Scientist: How does a small protein grip a surface that mixes an exposed strand edge, greasy helical patches and charges of both signs? Our target is a thioesterase domain-containing protein from Actinomycetes.

Its sequence is: MTHAALTEMSGLEFLRYAFALPADQRPPVIGDLFGMDVLSLEDGTVSFSIQSLPSAANPLGTLHGGACATLLDSVMGCSIHTKLGPGVGYGTLELKVNYIRTVPVDGRTLIGTGSVIHVGRSTATAEGRVVDPDGKLVAHGTTTCMIYS

The starting 70-residue minibinder is: SDEEILKEIAEVFREKGFEVRKKDGRYIIKGDLPDIVDLIMELEKKYDVRLSVLIDRKENEIGIKIKELR

Modelled complex:
Amino acid sequence: MTHAALTEMSGLEFLRYAFALPADQRPPVIGDLFGMDVLSLEDGTVSFSIQSLPSAANPLGTLHGGACATLLDSVMGCSIHTKLGPGVGYGTLELKVNYIRTVPVDGRTLIGTGSVIHVGRSTATAEGRVVDPDGKLVAHGTTTCMIYS
Amino acid sequence: SDEEILKEIAEVFREKGFEVRKKDGRYIIKGDLPDIVDLIMELEKKYDVRLSVLIDRKENEIGIKIKELR
């Protein structure tokens, strides 16, 4: 565990290290609202989970669209991050979500997977899917990120 | 073979003092997660392989297998 090595890490190496840290050693983040946790960190492909908690209900009593949007934004952004070199930053320019299936707020686990489509010099794109415990498609989307050199 | 390389990698973790078990085609390594990740990065370079890494922070476990290319 070395502080100096963090500045020399690729995006994939950095993410693997950052998500290996205990939760109490990280500042609170938006994913905490949905019980977000890491599942897989691979070159160009990232998976996280969330819990469909009652606190995230919309007024009609199903999971708020913002929960899946947050999950998709996170896995797609991180998938792009895995392709970036040391110290290279990025920022989201566009997030599009298509909502396919409603989800009850009974605490069930949803799994989001983001995959890089393309990494250019100045922009990158990725796609993602969210599935329920039966493997049924809940939502999918795309993102465009700016790459800061 | 990939299975033999993965078994060798798992043995390095055992030699370093980590608990290692096999489940569903992965070797599951229990211990300090940042230390496991550091060694994963070293071993990927040494064996010239890409690993699929599953992280379970609740159990302090990381599951590895060799990533299959498409």
């Amino acid at each position: 565990m070395t502080h100096a090595a963090l500045t020399e890490m690729s995006g994939l190496e950095f993410l693997r290290y950052a998500f290996a840290l205990p939760a109490d050693q990280r500042p609170p983040v938006i994913g905490d609202l949905f019980g977000m946790d890491v599942l897989s960190l691979e070159d160009g492909t990232v998976s996280f989970s969330i819990q469909s908690l009652p606190s995230a209900a919309n007024p009609l009593g199903t999971l708020h669209g913002g929960a899946c949007a947050t999950l998709l934004d996170s896995v797609m952004g991180c998938s792009i991050h895995t392709k970036l070199g040391p110290g290279v930053g990025y920022g989201t320019l566009e997030l599009k979500v298509n909502y396919i299936r409603t989800v009850p707020v009974d605490g069930r686990t949803l799994i989001g997977t983001g995959s890089v489509i393309h990494v250019g010099r100045s922009t990158a794109t990725a796609e993602g899917r969210v599935v329920d415990p039966d493997g049924k498609l809940v939502a999918h989307g795309t993102t465009t990120c700016m790459i800061y050199s | 073979s990939d299975e033999e390389i993965l078994k060798e990698i798992a043995e390095v973790f055992r030699e370093k003092g980590f608990e290692v078990r096999k489940k569903d085609g992965r070797y599951i390594i229990k211990g300090d997660l940042p230390d496991i990740v550091d060694l994963i990065m070293e071993l990927e370079k040494k064996y010239d392989v890409r690993l699929s890494v599953l992280i379970d922070r609740k159990e302090n476990e990381i599951g590895i297998k060799i990533k299959e290319l498409r």

Colleague: Every structure and binding effect here is computed, not measured. The binder's third strand pairs with the backbone of target L39 and L41, while its second helix lies against the target helix carrying E13, R16 and A20. Each variant changes one binder residue in the parent sequence, meaning the best design so far.

Scientist: Strand residue I55 touches target V38 and pairs with L39. How would you characterise I55->V?

Colleague: Predicted binding is about unchanged, so I55 stays. Valine keeps both interactions, suggesting the extra carbon adds little.

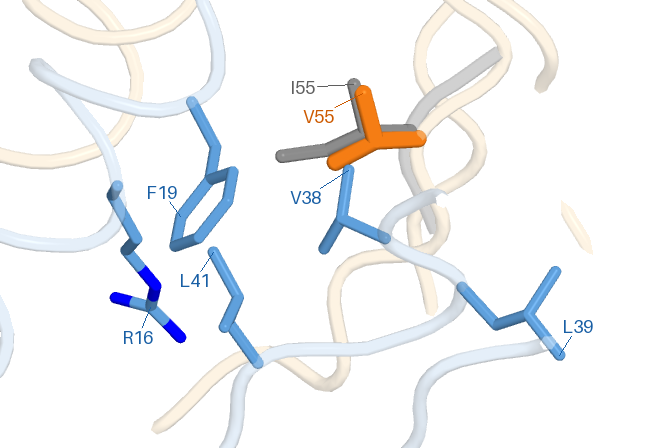
I55->V near target V38 and L39, with the old side chain gray, the new one orange and target residues blue. Here and below, any dashes link polar atoms that lie close in one sampled model; the text counts only contacts that most of the models share.

Scientist: Next door, L54 rests on target S40. True or false: L54->F weakens binding.

Colleague: False, it is predicted to strengthen, and F54 enters the parent sequence. The ring still meets S40 and may cover the strand more fully, although binder R57 loses a hydrogen bond to the target F19 backbone.

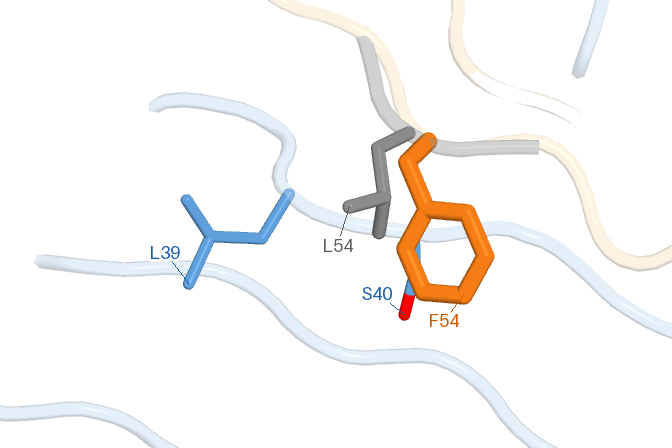
L54->F beside target L39 and S40.

Scientist: In the second helix, P34 touches target A20. If the parent sequence acquires P34->L, which way does binding move?

Colleague: Upward, the prediction says, so L34 is kept. It reaches target Y17 and L21 as well as A20, probably burying more of this greasy patch. Binder R57 also gains contact with target F19, R26 and V38.

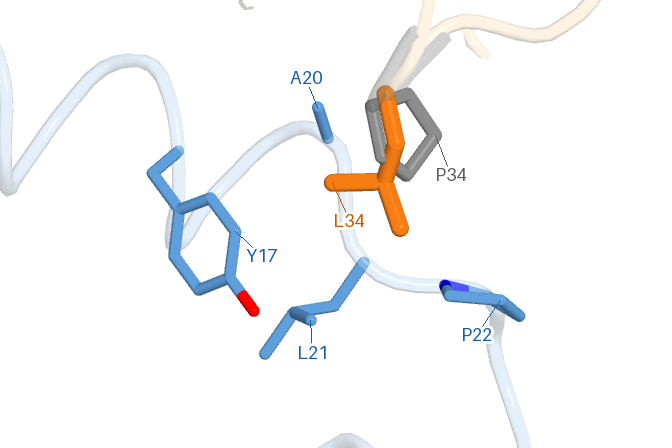
P34->L near target Y17, A20 and L21.

Scientist: Helix residue V37 sits against target R16 and A20. Is V37->Y a gain-of-binding variant?

Colleague: No, a large loss is predicted. Tyrosine touches target H3, R16 and Y17 and hydrogen-bonds to the E13 backbone, but leaves A20, while binder L34 loses target L21. The ring may be too bulky between the helices.

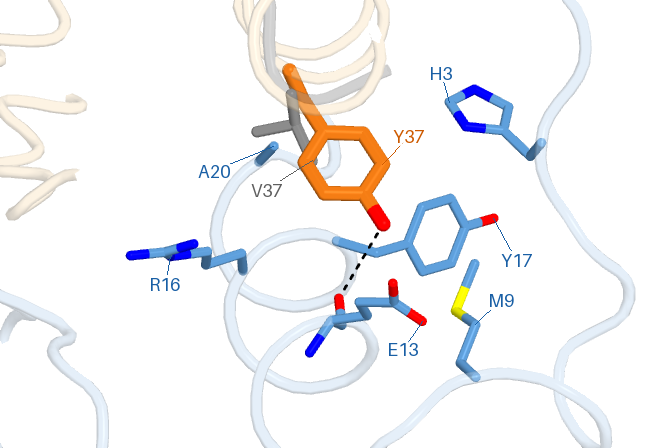
V37->Y among target H3, E13, R16 and Y17.

Scientist: Strand residue V53 touches target R16 and pairs with L41. Does V53->Y enhance binding?

Colleague: No, modelled binding is diminished. Tyrosine keeps those interactions, adding packing against target L41 and a backbone hydrogen bond to S40, but binder S52 loses its packing with target E42. Perhaps the ring disturbs the strand's fit.

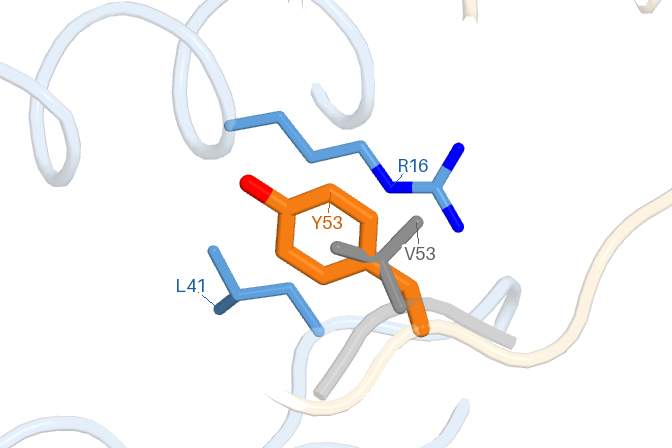
V53->Y beside target R16 and L41.

Scientist: Loop residue E59 has no lasting target contact. What is the outcome of E59->K?

Colleague: Improved predicted binding, and K59 is carried forward. Lysine has no lasting partner either, so contacts don't explain it. Longer-range attraction to the site's acidic residues is one possibility.

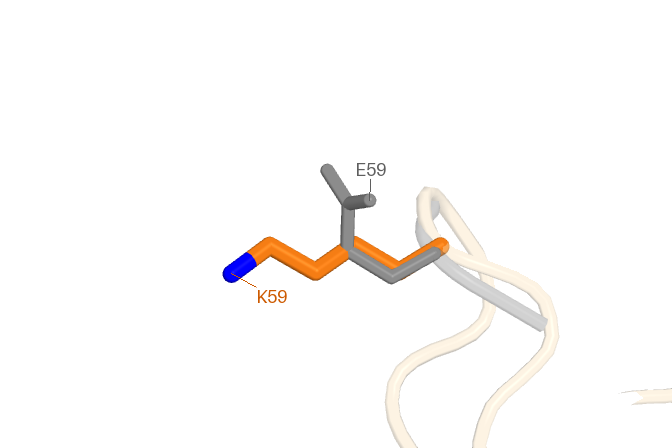
E59->K, with no target residue close enough to draw.

Scientist: Loop residue R57 touches target F19, V38 and the like-charged R26, and forms a salt bridge with D37. True or false: R57->E weakens binding.

Colleague: True, it is predicted to weaken. Glutamate shifts to target P22 and A23, hydrogen-bonding to the latter's backbone. Losing the D37 bridge probably outweighs any relief from repulsion by R26.

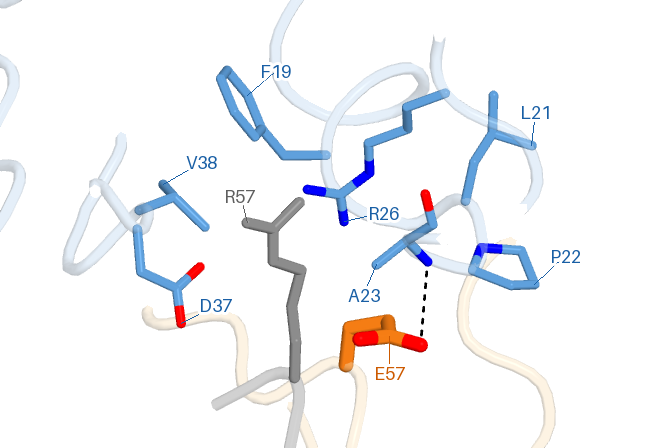
R57->E near target P22, A23, R26 and D37.

Scientist: Helix residue E44 forms a salt bridge with target R16. Where would E44->R send binding?

Colleague: Steeply downward, by prediction. Arginine only grazes target E13. The bridge is gone, and putting a positive charge near R16 likely adds to the cost.

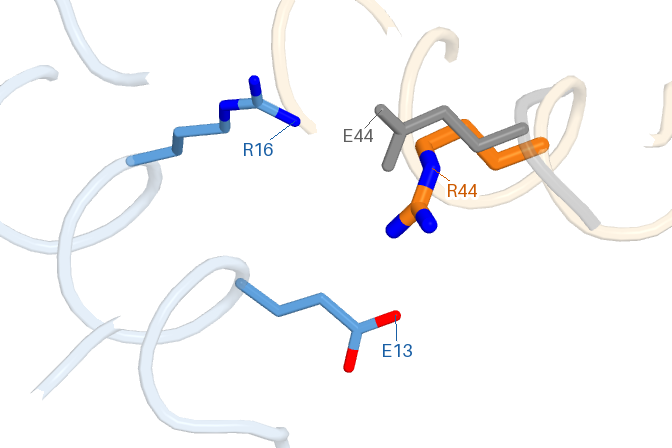
E44->R near target E13 and R16.

Scientist: Helix residue I40 just brushes target R16. Does I40->L count as a gain?

Colleague: No, it is computed to be about neutral, so I40 stays. Leucine makes no persistent target contact, which suggests a peripheral position.

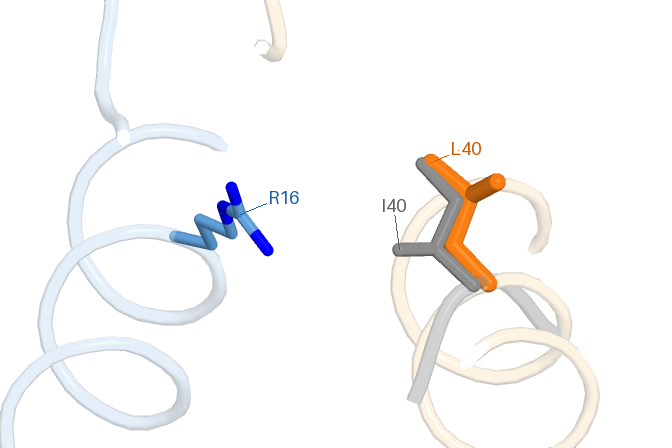
I40->L near target R16.

Scientist: Back on the strand, F54 lies over target S40. Is binding enhanced by F54->I?

Colleague: No, it is expected to fall. Isoleucine only skims target L39 and S40. Since phenylalanine also outdoes leucine, a broad, flat side chain seems to suit this surface.

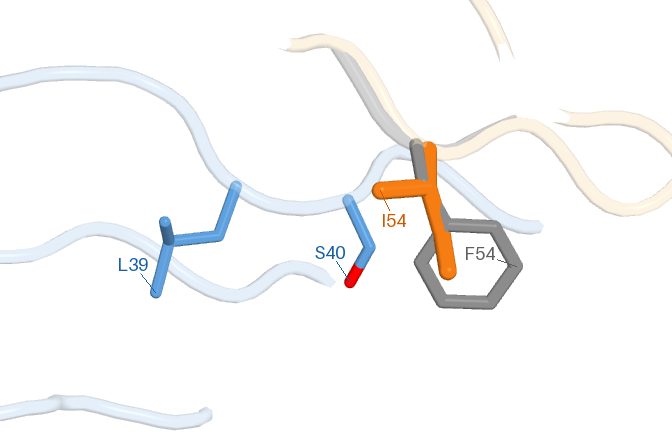
F54->I beside target L39 and S40.

Scientist: Strand residue S52 touches and hydrogen-bonds to target E42. Characterise S52->T.

Colleague: Essentially unchanged in the prediction, so S52 remains. Threonine keeps both interactions, presumably because it too is small with a hydroxyl, though binder K67 loses its salt bridge to E42.

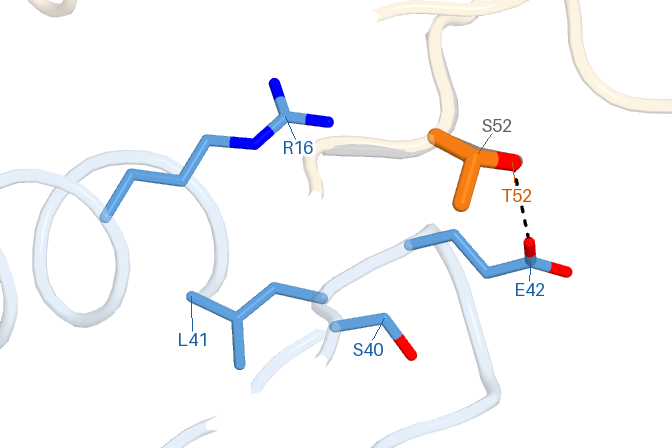
S52->T near target S40, L41 and E42.

Scientist: Return to R57, which bridges to target D37 and touches F19, R26 and V38. True or false: R57->Y makes a weaker binder.

Colleague: True, much weaker as modelled. Tyrosine touches target F19 and hydrogen-bonds to its backbone and to R26. These neutral bonds apparently cannot replace the charge pair.

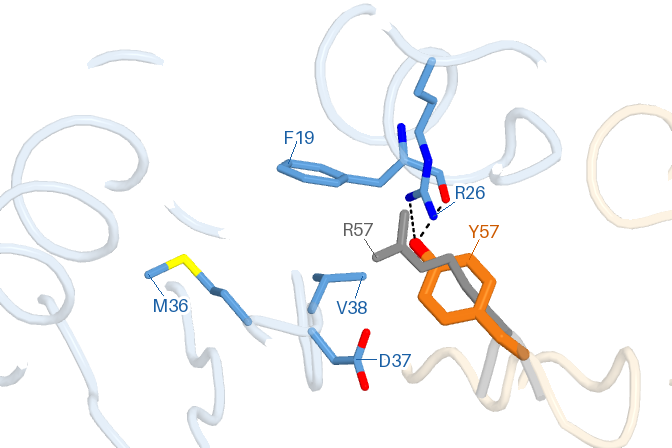
R57->Y among target F19, R26 and D37.

Scientist: Helix residue L34 covers target Y17, A20 and L21. Supposing L34->Y, which direction does binding take?

Colleague: Downward, according to the prediction. Tyrosine keeps Y17 and L21 but loses A20, even as binder D38 and M41 pick up target Y17. Leucine probably fits the patch better than a rigid, polar-tipped ring.

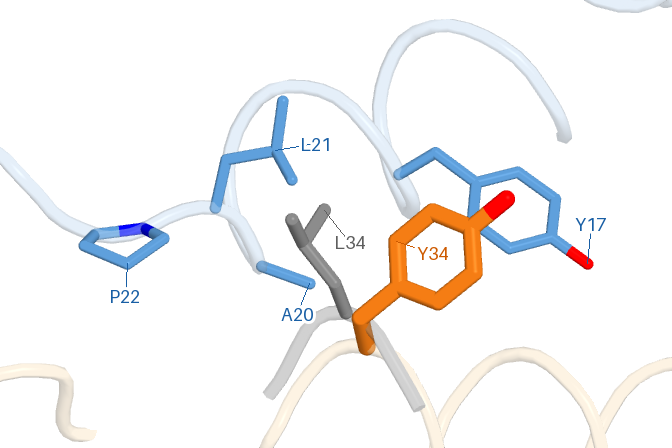
L34->Y near target Y17, A20 and L21.

Scientist: V53 still leans on target R16 and pairs with L41. Should V53->L be considered a gain?

Colleague: Yes, it gains predicted binding and joins the parent sequence. Leucine keeps both interactions. Binder D38 gains a hydrogen bond to target Y17 and binder I55 reaches target L41, while binder L34 and V37 lose target Y17 and A20, respectively. A little extra bulk may reseat the interface favorably.

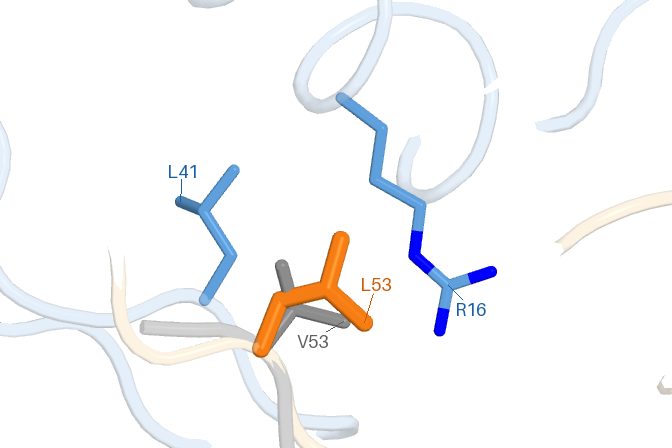
V53->L beside target R16 and L41.

Scientist: Loop residue K67 has a salt bridge with target E42. Does K67->L enhance binding?

Colleague: No, computed binding is essentially unaltered, and K67 stays. Leucine lies against target E42 and D43. Either that compensates, or the bridge may be worth little.

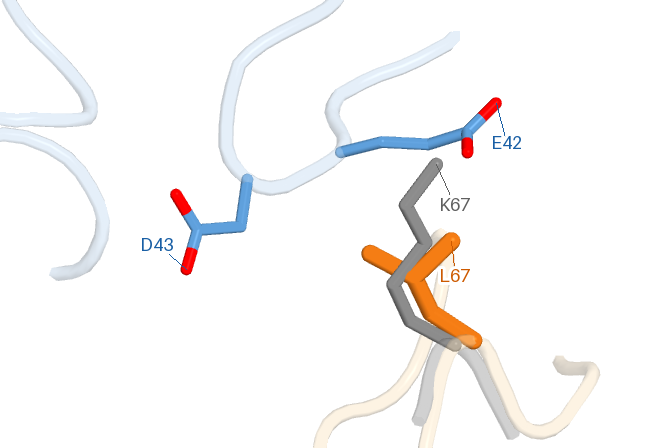
K67->L near target E42 and D43.

Scientist: Now L53 holds the contact with target R16 and the pairing with L41. What comes of L53->F?

Colleague: Impaired binding is predicted. Phenylalanine keeps both and adds packing against L41, but binder D38 loses its hydrogen bonds to target H3 and Y17. Together with tyrosine's result, this suggests rings fit poorly here.

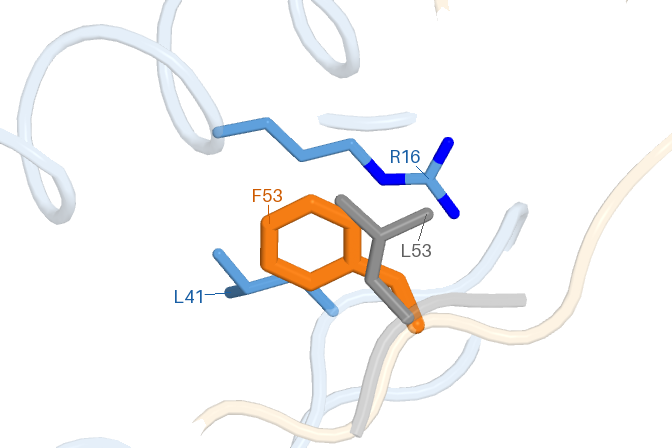
L53->F beside target R16 and L41.

Scientist: With L53 in place, R57 retains target D37, F19, R26 and V38. True or false: R57->Y weakens this parent sequence.

Colleague: True, the predicted loss is again large. Tyrosine touches target F19 and V38 and bonds to the F19 backbone, while binder I55 loses packing with target V38 and L41. The missing bridge likely matters, though it doesn't explain why tyrosine costs more than glutamate.

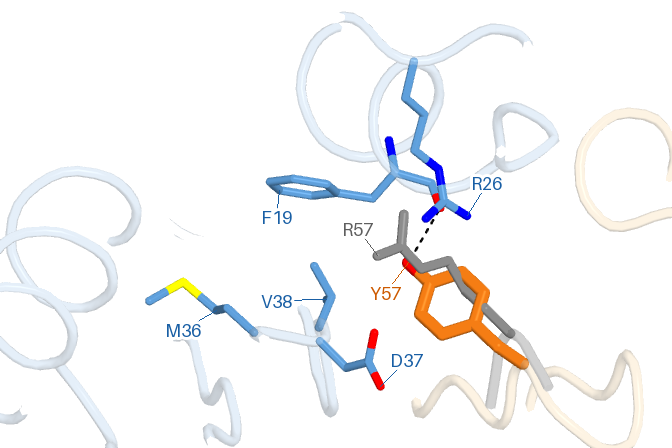
R57->Y among target F19, D37 and V38.

Scientist: Strand residue L51 hydrogen-bonds through its backbone to target R16. Which way would binding go with L51->D?

Colleague: Far downward, as computed. No reliable bound arrangement emerges, so the new contacts are unknown. Replacing a greasy side chain with a charge might disrupt the binder's own packing.

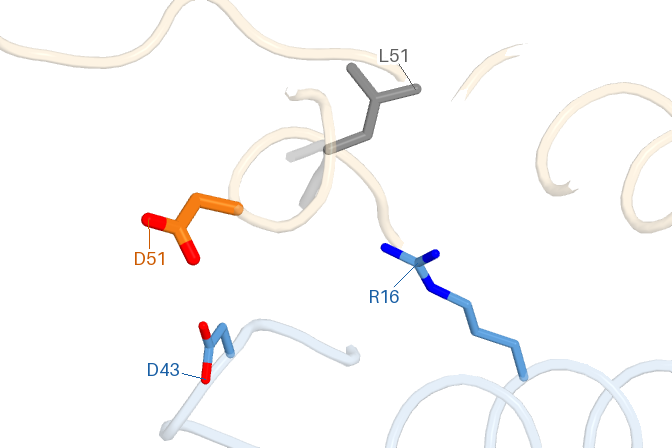
L51->D, laid onto the parent sequence's pose, near target R16 and D43.

Scientist: S52 sits against target E42 and hydrogen-bonds to it. Is S52->Y a gain-of-binding variant?

Colleague: No, predicted binding drops sharply. Tyrosine spreads over target S40, L41 and E42 but loses the hydrogen bond. Serine and threonine probably hold a hydroxyl at a distance that tyrosine overshoots.

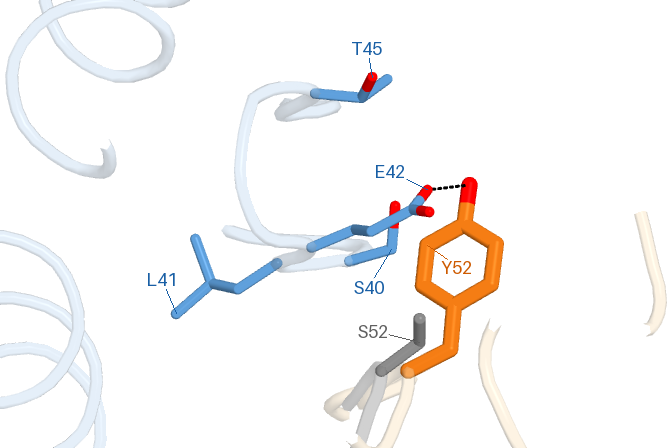
S52->Y near target S40, L41 and E42.

Scientist: Which design comes out best overall?

Colleague: The one carrying L54->F, P34->L, E59->K and V53->L. It is predicted to bind far better than the start, with a confidently modelled interface.

Its sequence is: SDEEILKEIAEVFREKGFEVRKKDGRYIIKGDLLDIVDLIMELEKKYDVRLSLFIDRKKNEIGIKIKELR

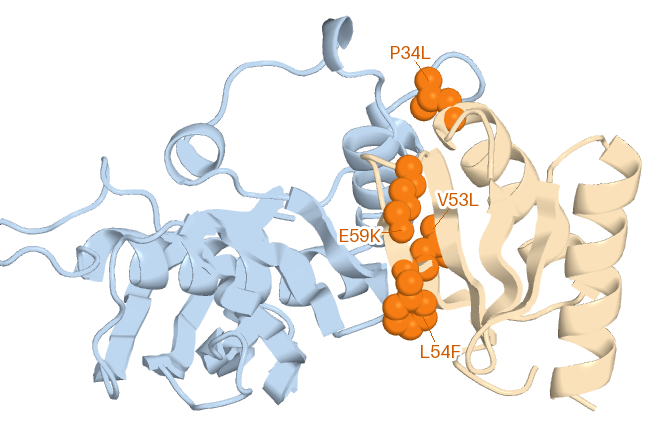
The final complex, with the target pale blue, the binder pale orange and side chains that differ from the start as orange spheres.

Scientist: So what does this target want from a binder?

Colleague: The predictions favor a strand whose positions 53 and 55 pair with target L41 and L39, flanked by two salt bridges: binder E44 to target R16, and binder R57 to target D37. Along that strand they favor leucine over aspartate at 51, a small hydroxyl side chain at 52, leucine at 53, phenylalanine at 54, and isoleucine or valine at 55. On the binder's helix, leucine at 34 and compact valine at 37 suit the patch around target Y17 and A20. Lysine is preferred to glutamate at binder position 59, while 40 and 67 tolerate leucine.

They disfavor giving up either flanking bridge, tyrosine at binder positions 34, 37 and 52, and aromatic rings at 53. A larger side chain can touch more of this target and still lower predicted binding, so its shape has to match the position.